The target is an IS200/IS605 family transposase from Bradymonas sediminis: MSFTRLRYHIVFATKYRARWISPAVEEVLYPVLGKVINDIGGQSIRINGVEDHVHLVCALPPSLCIDDSIRAMKSQSTCAIRRHFEHLSFFKWQRGFGCFTLNPVDMRGILAYVENQKQHHRRRDELQAMWERVEAR

The starting binder is a 114-residue nanobody: QVQLVESGGGLVQAGGSLRLSCAASGSISEFNLMGWYRQAPGKQRELVAAIISNGIIEYADSVKGRFTLSRDNAKNTVYLQMNSLKPEDTAVYYCNVYSRDVYWGQGTQVTVSS

The site consists mostly of two stretches of the target, Tyr16 to Ser22 and Glu86 to Phe90, both largely loop. The binder's CDR1 meets target Arg19 and Phe90, its CDR2 gathers around target Tyr16, and its framework lies against target Glu86, His87 and Phe90. Binder Tyr98, in CDR3, spans both stretches. Numbering is sequential along each chain and follows no antibody scheme.

All structures and binding outcomes here are computed, and none has been checked by experiment. Each mutant is made from, and compared with, the template, meaning the best design so far.

## Mutant 1: Asn32His, Ile52Phe, Tyr98Asn

With Asn32His in CDR1, Ile52Phe in CDR2 and Tyr98Asn in CDR3, computed binding falls sharply. In the template, Asn32 hydrogen-bonds to the backbone of target Arg19, Ile52 rests on target Tyr16 and Trp20, and Tyr98 links target Trp20 and Ser22 with His87 and Leu88. The mutant cannot be placed reliably on the target, so its contacts are unknown and no single edit can be blamed.

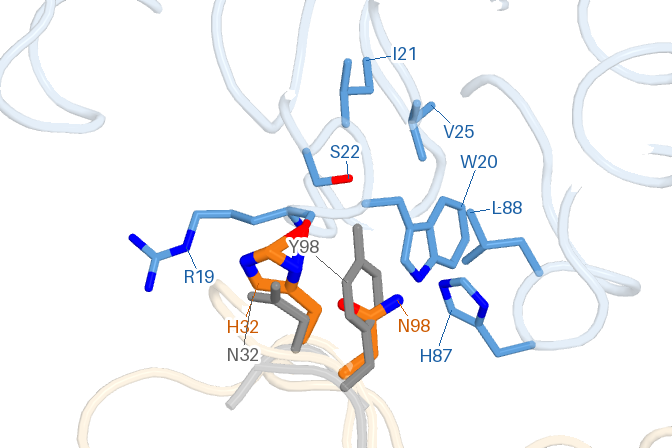
Tyr98Asn and Asn32His, with old side chains in gray, new ones in orange, and target residues including Arg19, Trp20 and His87 in blue. Throughout, dashed lines are the polar contacts of just the one model drawn; the text counts only contacts that most of the models share.

## Mutant 2: Ser53Gln

The calculation favors Ser53Gln in CDR2. Serine has no lasting contact here, whereas glutamine hydrogen-bonds to the backbone of target Arg17 and Arg19 and lies against Ala18 and Arg19. The longer side chain probably brings its amide within reach of exposed main chain. Gln53 joins the template.

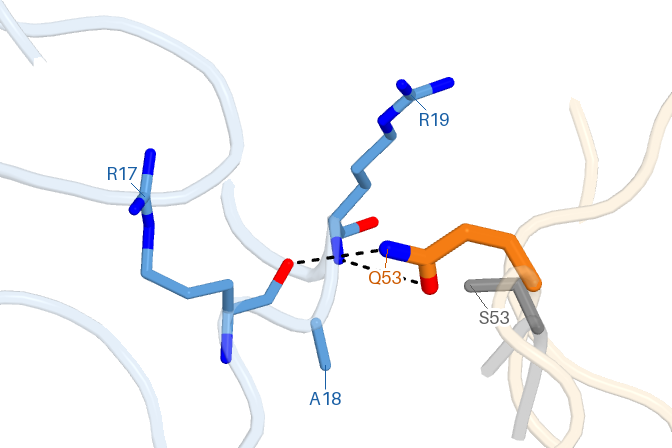
Ser53Gln beside target Arg17, Ala18 and Arg19.

## Mutant 3: Ile52Ser

Ile52Ser in CDR2 is strongly disfavored by the calculation. Isoleucine nestles among target Tyr16, Ala18 and Trp20, and the serine mutant yields no trustworthy model of the complex. A small polar side chain would be expected to leave this hydrophobic patch poorly covered.

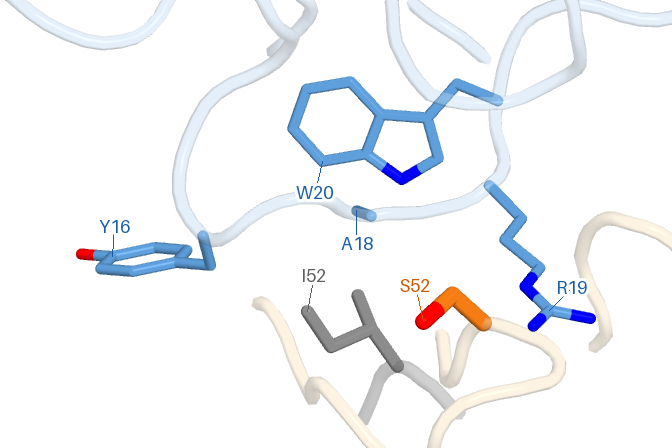
Ile52Ser with target Tyr16, Ala18, Arg19 and Trp20.

## Mutant 4: Glu58Asp

Computed binding goes down with Glu58Asp in CDR2. Glutamate hydrogen-bonds to target Tyr16 and touches target Phe90. Aspartate keeps the charge but only leans on Tyr16, apparently too short to make the bond. A new contact between binder Tyr37 and target Phe90 does not make up the difference.

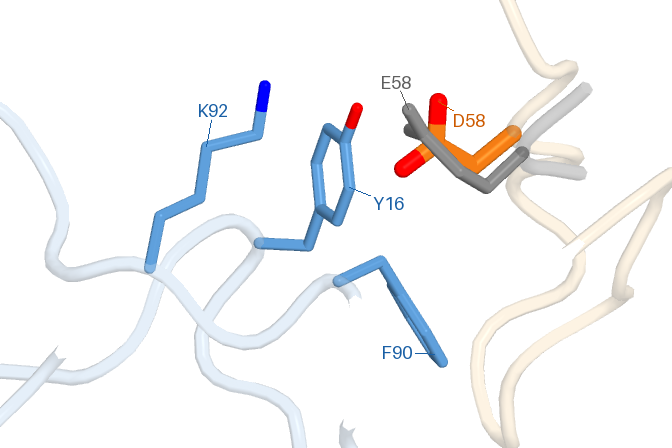
Glu58Asp near target Tyr16, Phe90 and Lys92.

## Mutant 5: Leu33Gln

Leu33Gln in CDR1 raises computed binding. Leucine touches only target Phe90. Glutamine keeps that contact and adds hydrogen bonds to target Trp20 and the backbone of His87, while binder Ala50 also comes against Phe90. The amide plausibly helps by satisfying polar groups on both stretches of the site. Gln33 is carried forward.

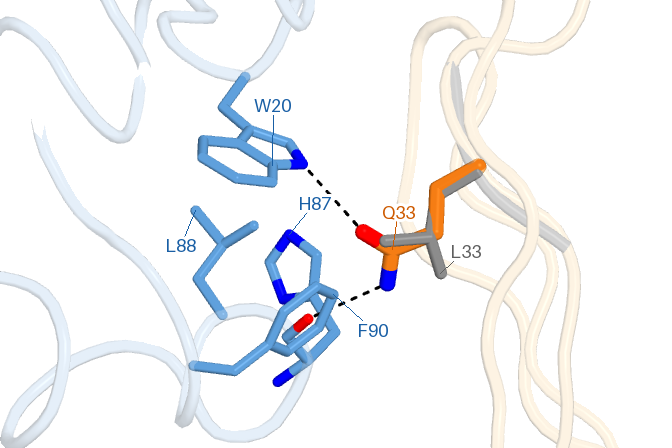
Leu33Gln among target Trp20, His87, Leu88 and Phe90.

## Mutant 6: Gln33Trp, Glu58Val, Tyr98Thr

Combining Gln33Trp, Glu58Val and Tyr98Thr sends computed binding far down. Trp33 touches target Trp20 and Phe90, Val58 target Tyr16, and Thr98 target His87, but the hydrogen bonds from all three positions disappear. Binder Gln53 also loses part of its hold. The lost polar network is a likely cause, though the edits cannot be separated.

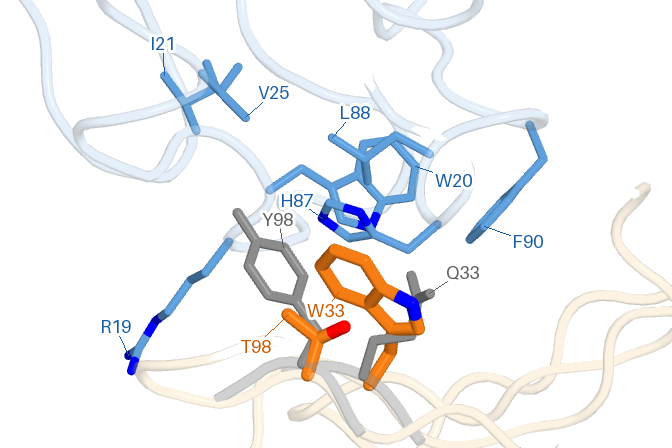
Tyr98Thr and Gln33Trp with target residues including Trp20, His87, Leu88 and Phe90.

## Mutant 7: Ile52Val

Ile52Val leaves computed binding about level. Valine stays against target Ala18 and Trp20 but gives up Tyr16. Set beside the serine result, this suggests that a branched hydrophobic side chain matters more than its exact length. The template keeps Ile52.

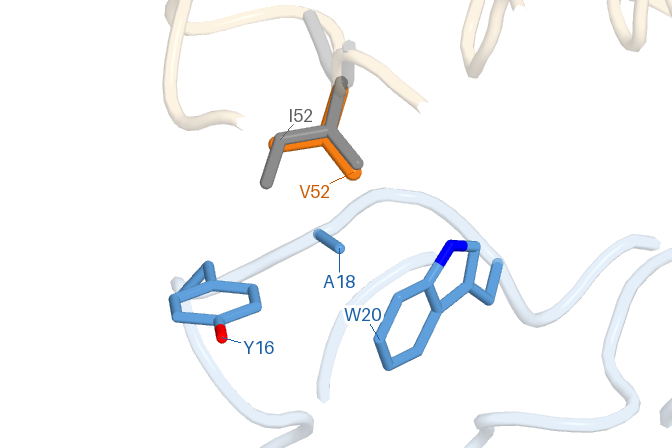
Ile52Val beside target Tyr16, Ala18 and Trp20.

## Mutant 8: Asn96Gly

The calculation is largely indifferent to Asn96Gly in CDR3. Asparagine only grazes target His87, and glycine has no regular partner. Elsewhere, binder Glu58 gains packing against target Tyr16, while binder Gln33 slips off target Phe90 and binder Tyr37 and Trp104 lose interactions with target His87. These shifts have little net effect, and Asn96 stays.

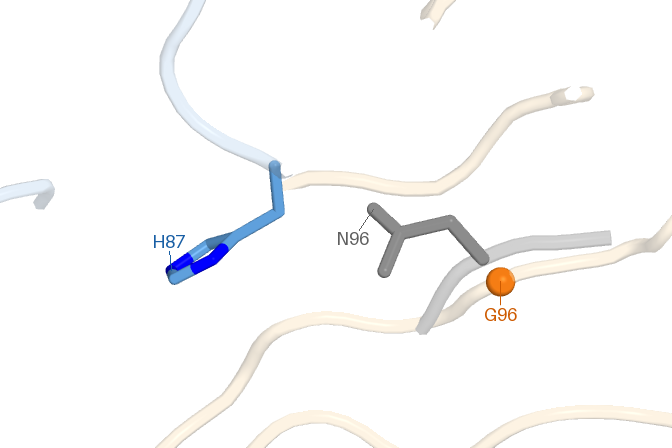
Asn96Gly next to target His87.

## Mutant 9: Gln53Glu

Gln53Glu lowers computed binding. Glutamate forms a salt bridge with target Arg19, but glutamine's packing and its bonds to the backbone of Arg17 and Arg19 are gone. Binder Tyr98 also leaves target Leu88. A carboxylate cannot donate a hydrogen bond to a backbone carbonyl, which may explain why complementary charge is a poor trade here.

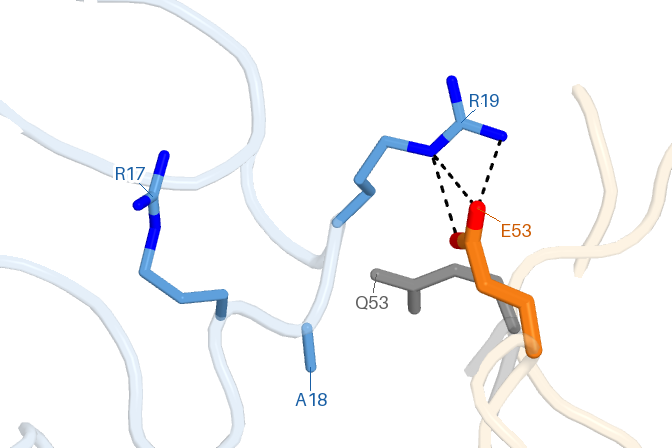
Gln53Glu with target Arg17, Ala18 and Arg19.

## Mutant 10: Asn32Trp, Ala50Val, Glu58Ile

Asn32Trp in CDR1, together with Ala50Val and Glu58Ile in CDR2, is favored by the calculation. Trp32 exchanges a backbone hydrogen bond for broad contact with target Arg19, Trp20, Ile21, Ser22 and Glu51. Val50 remains on target Phe90, and Ile58 replaces the bond to target Tyr16 with packing across Tyr16, Trp20 and Phe90, an aromatic surface suited to a nonpolar side chain. Binder Arg100 reaches target Pro23, while binder Gln33 leaves Phe90. This mutant alone cannot apportion the gain, and all three edits enter the template.

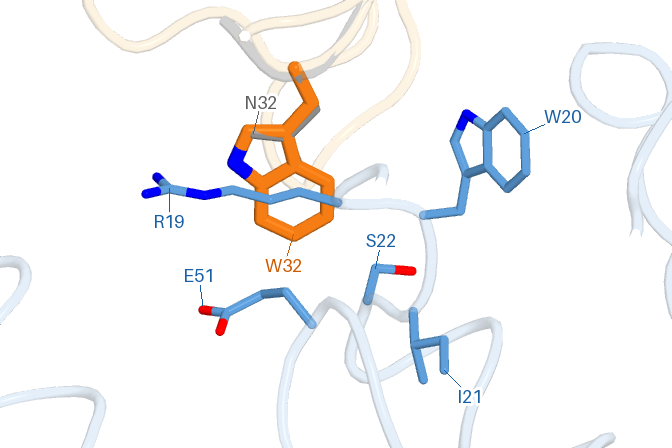
Asn32Trp, with the old binder laid onto the new pose, beside target Arg19 to Ser22 and Glu51.

## Mutant 11: Asn96Arg

With Asn96Arg, computed binding drops. Arginine presses on target His87 where asparagine only brushes it, and binder Gln33 regains target Phe90. However, binder Trp104 loses His87 and binder Trp32 loses target Trp20. The long, charged side chain may disturb the surrounding packing.

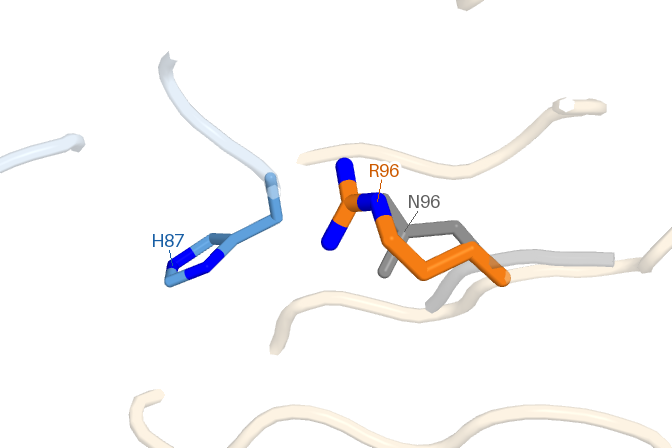
Asn96Arg beside target His87.

## Mutant 12: Trp32Asn

The reversion Trp32Asn makes little difference to computed binding. Asparagine covers less surface than tryptophan, but it touches target Arg19 and hydrogen-bonds to that residue's backbone and to target Glu51. Polar contacts seem able to stand in for the ring, which points to positions 50 and 58, singly or together, as the source of the gain in mutant 10. Trp32 is retained.

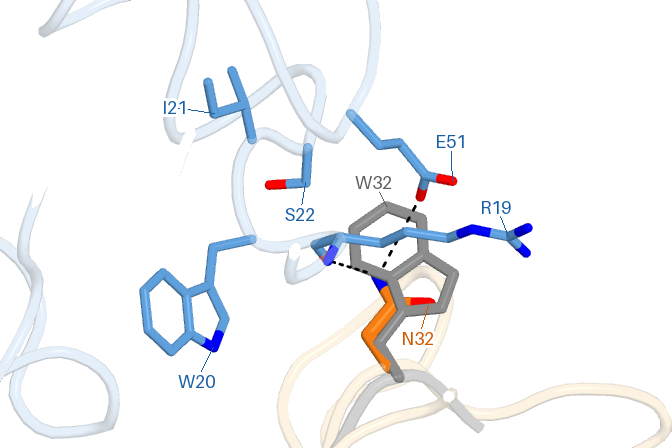
Trp32Asn with target Arg19 to Ser22 and Glu51.

## Mutant 13: Asn96Gln

Computed binding holds roughly steady with Asn96Gln. Glutamine makes fuller contact with target His87 than asparagine does and, unlike arginine, displaces nothing else. Extra contact at this spot appears to be worth little, and the template is unchanged.

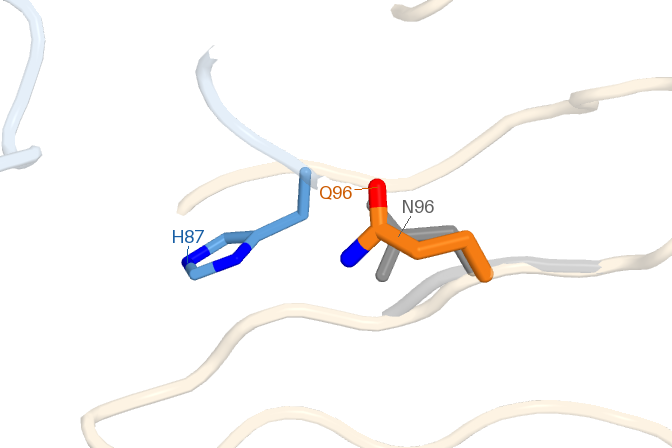
Asn96Gln near target His87.

## Mutant 14: Gln53Ser

Gln53Ser, a return to the starting residue, is essentially neutral in the calculation. The backbone bonds to target Arg17 and Arg19 vanish, and serine scarcely reaches Arg19. The contacts do not explain why this costs so little after the gain in mutant 2, although the edits adopted since may compensate. Gln53 remains.

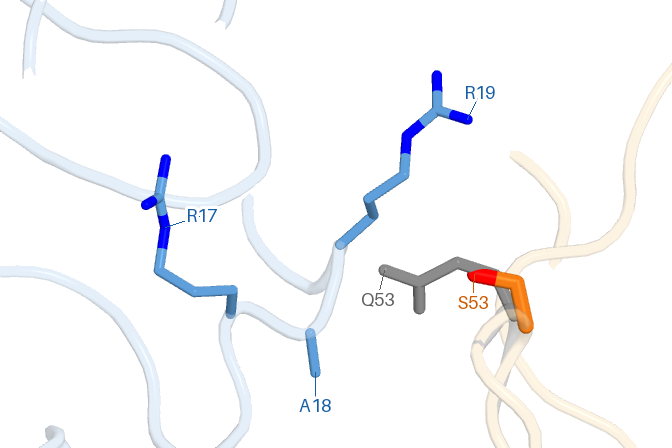
Gln53Ser beside target Arg17, Ala18 and Arg19.

## Mutant 15: Trp32Asn, Gln33Phe, Gln53Ser

The calculation heavily disfavors Trp32Asn, Gln33Phe and Gln53Ser together. Phe33 lies against target His87, Leu88 and Phe90 but cannot make glutamine's hydrogen bonds. Asn32 holds only the backbone of target Arg19, Ser53 has no stable contact, and binder Ile52, Asn54 and Ile58 each lose part or all of their hold. Since each reversion is tolerated alone, Phe33 is a natural suspect, but losing Trp32 and Gln53 at once could also be costly.

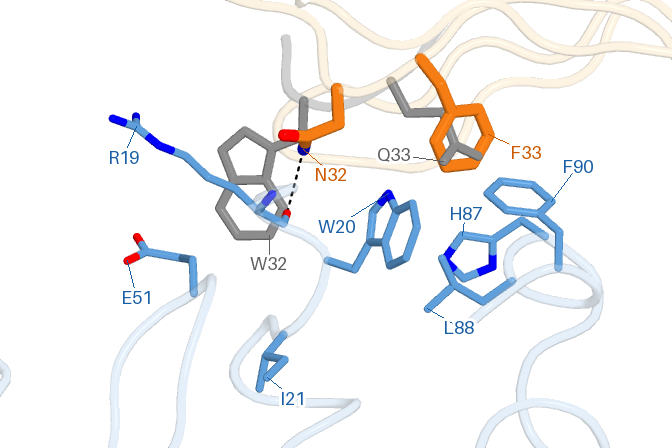
Gln33Phe and Trp32Asn with target residues including Arg19, Trp20, His87 and Phe90.

## Mutant 16: Val50Glu, Ile58Val, Tyr98Leu

Val50Glu, Ile58Val and Tyr98Leu bring a large fall in computed binding. Glu50 leaves target Phe90 and puts a charge at the edge of target Trp20. Val58 keeps only target Tyr16, and Leu98 only target His87, without tyrosine's hydrogen bonds. The salt bridge from binder Arg45 to target Glu86 also breaks. Any of the edits could contribute.

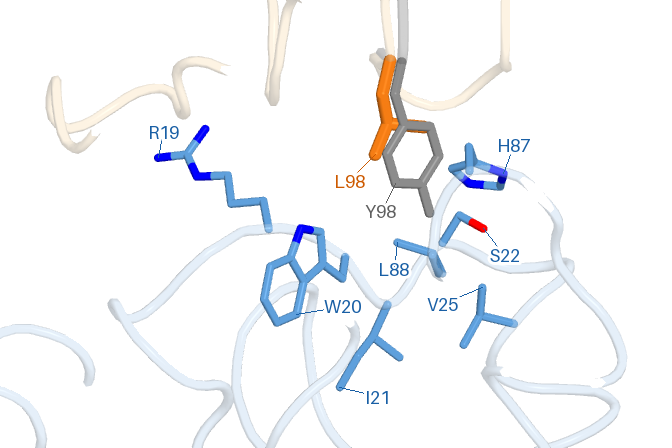
Tyr98Leu with target residues including Trp20, Ser22, His87 and Leu88.

## Mutant 17: Ile52Val

On the current template, Ile52Val again leaves computed binding about where it is. Isoleucine here touches target Tyr16 and Ala18, while valine touches Ala18 and Trp20. One aromatic neighbor seems to substitute for the other, and Ile52 stays.

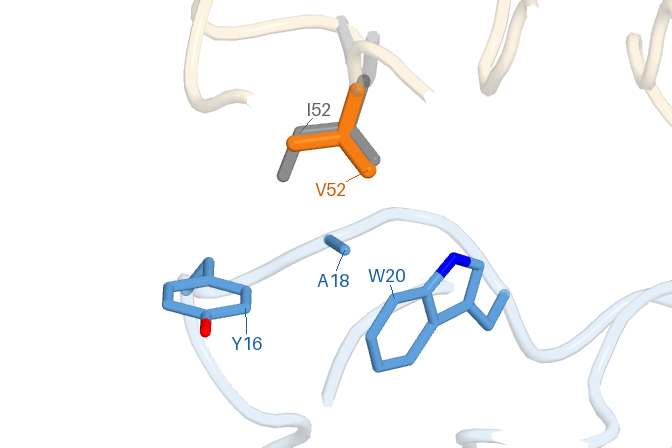
Ile52Val among target Tyr16, Ala18 and Trp20.

## The final design

The best design is mutant 10, which carries Asn32Trp, Leu33Gln, Ala50Val, Ser53Gln and Glu58Ile. Its computed binding is far above that of the start, and its interface is predicted with confidence.

Final sequence: QVQLVESGGGLVQAGGSLRLSCAASGSISEFWQMGWYRQAPGKQRELVAVIIQNGIIIYADSVKGRFTLSRDNAKNTVYLQMNSLKPEDTAVYYCNVYSRDVYWGQGTQVTVSS

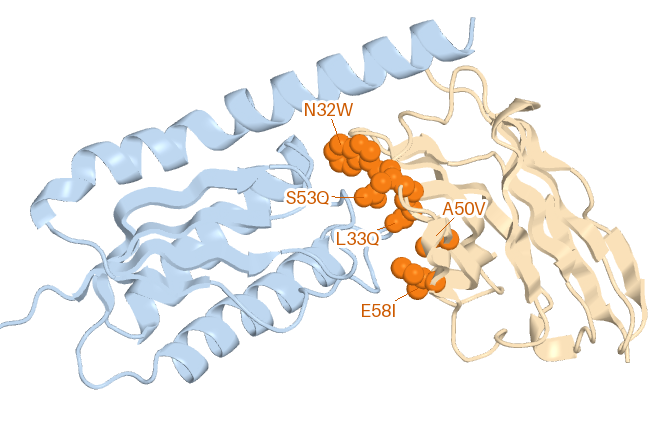
The whole final complex, with the target in pale blue, the binder in pale orange, and side chains that differ from the start as orange spheres.

## What this target wants

The predictions favor a binder that covers target Tyr16, Trp20 and Phe90 with branched hydrophobic side chains: isoleucine or valine at 52, and Val50 with Ile58, whose benefits are not separated. They also favor neutral hydrogen bonding to the target's loops, most clearly from Gln33, which bridges target Trp20 and His87. Gln53 helps early but is dispensable on its own later, and position 32 accepts tryptophan or asparagine.

Binder Tyr98 looks central, since it spans both stretches and every mutant lacking it is strongly disfavored, though it is never edited alone. Binder framework residues Tyr37, Arg45, Leu47 and Trp104 support the modelled interface at target Glu86, His87 and Phe90, but are untested.

The predictions argue against serine at binder position 52, glutamate at 53, aspartate at 58 and arginine at 96. Aromatic residues at 33 and glutamate at 50 also warrant caution, as they appear only in strongly disfavored combinations.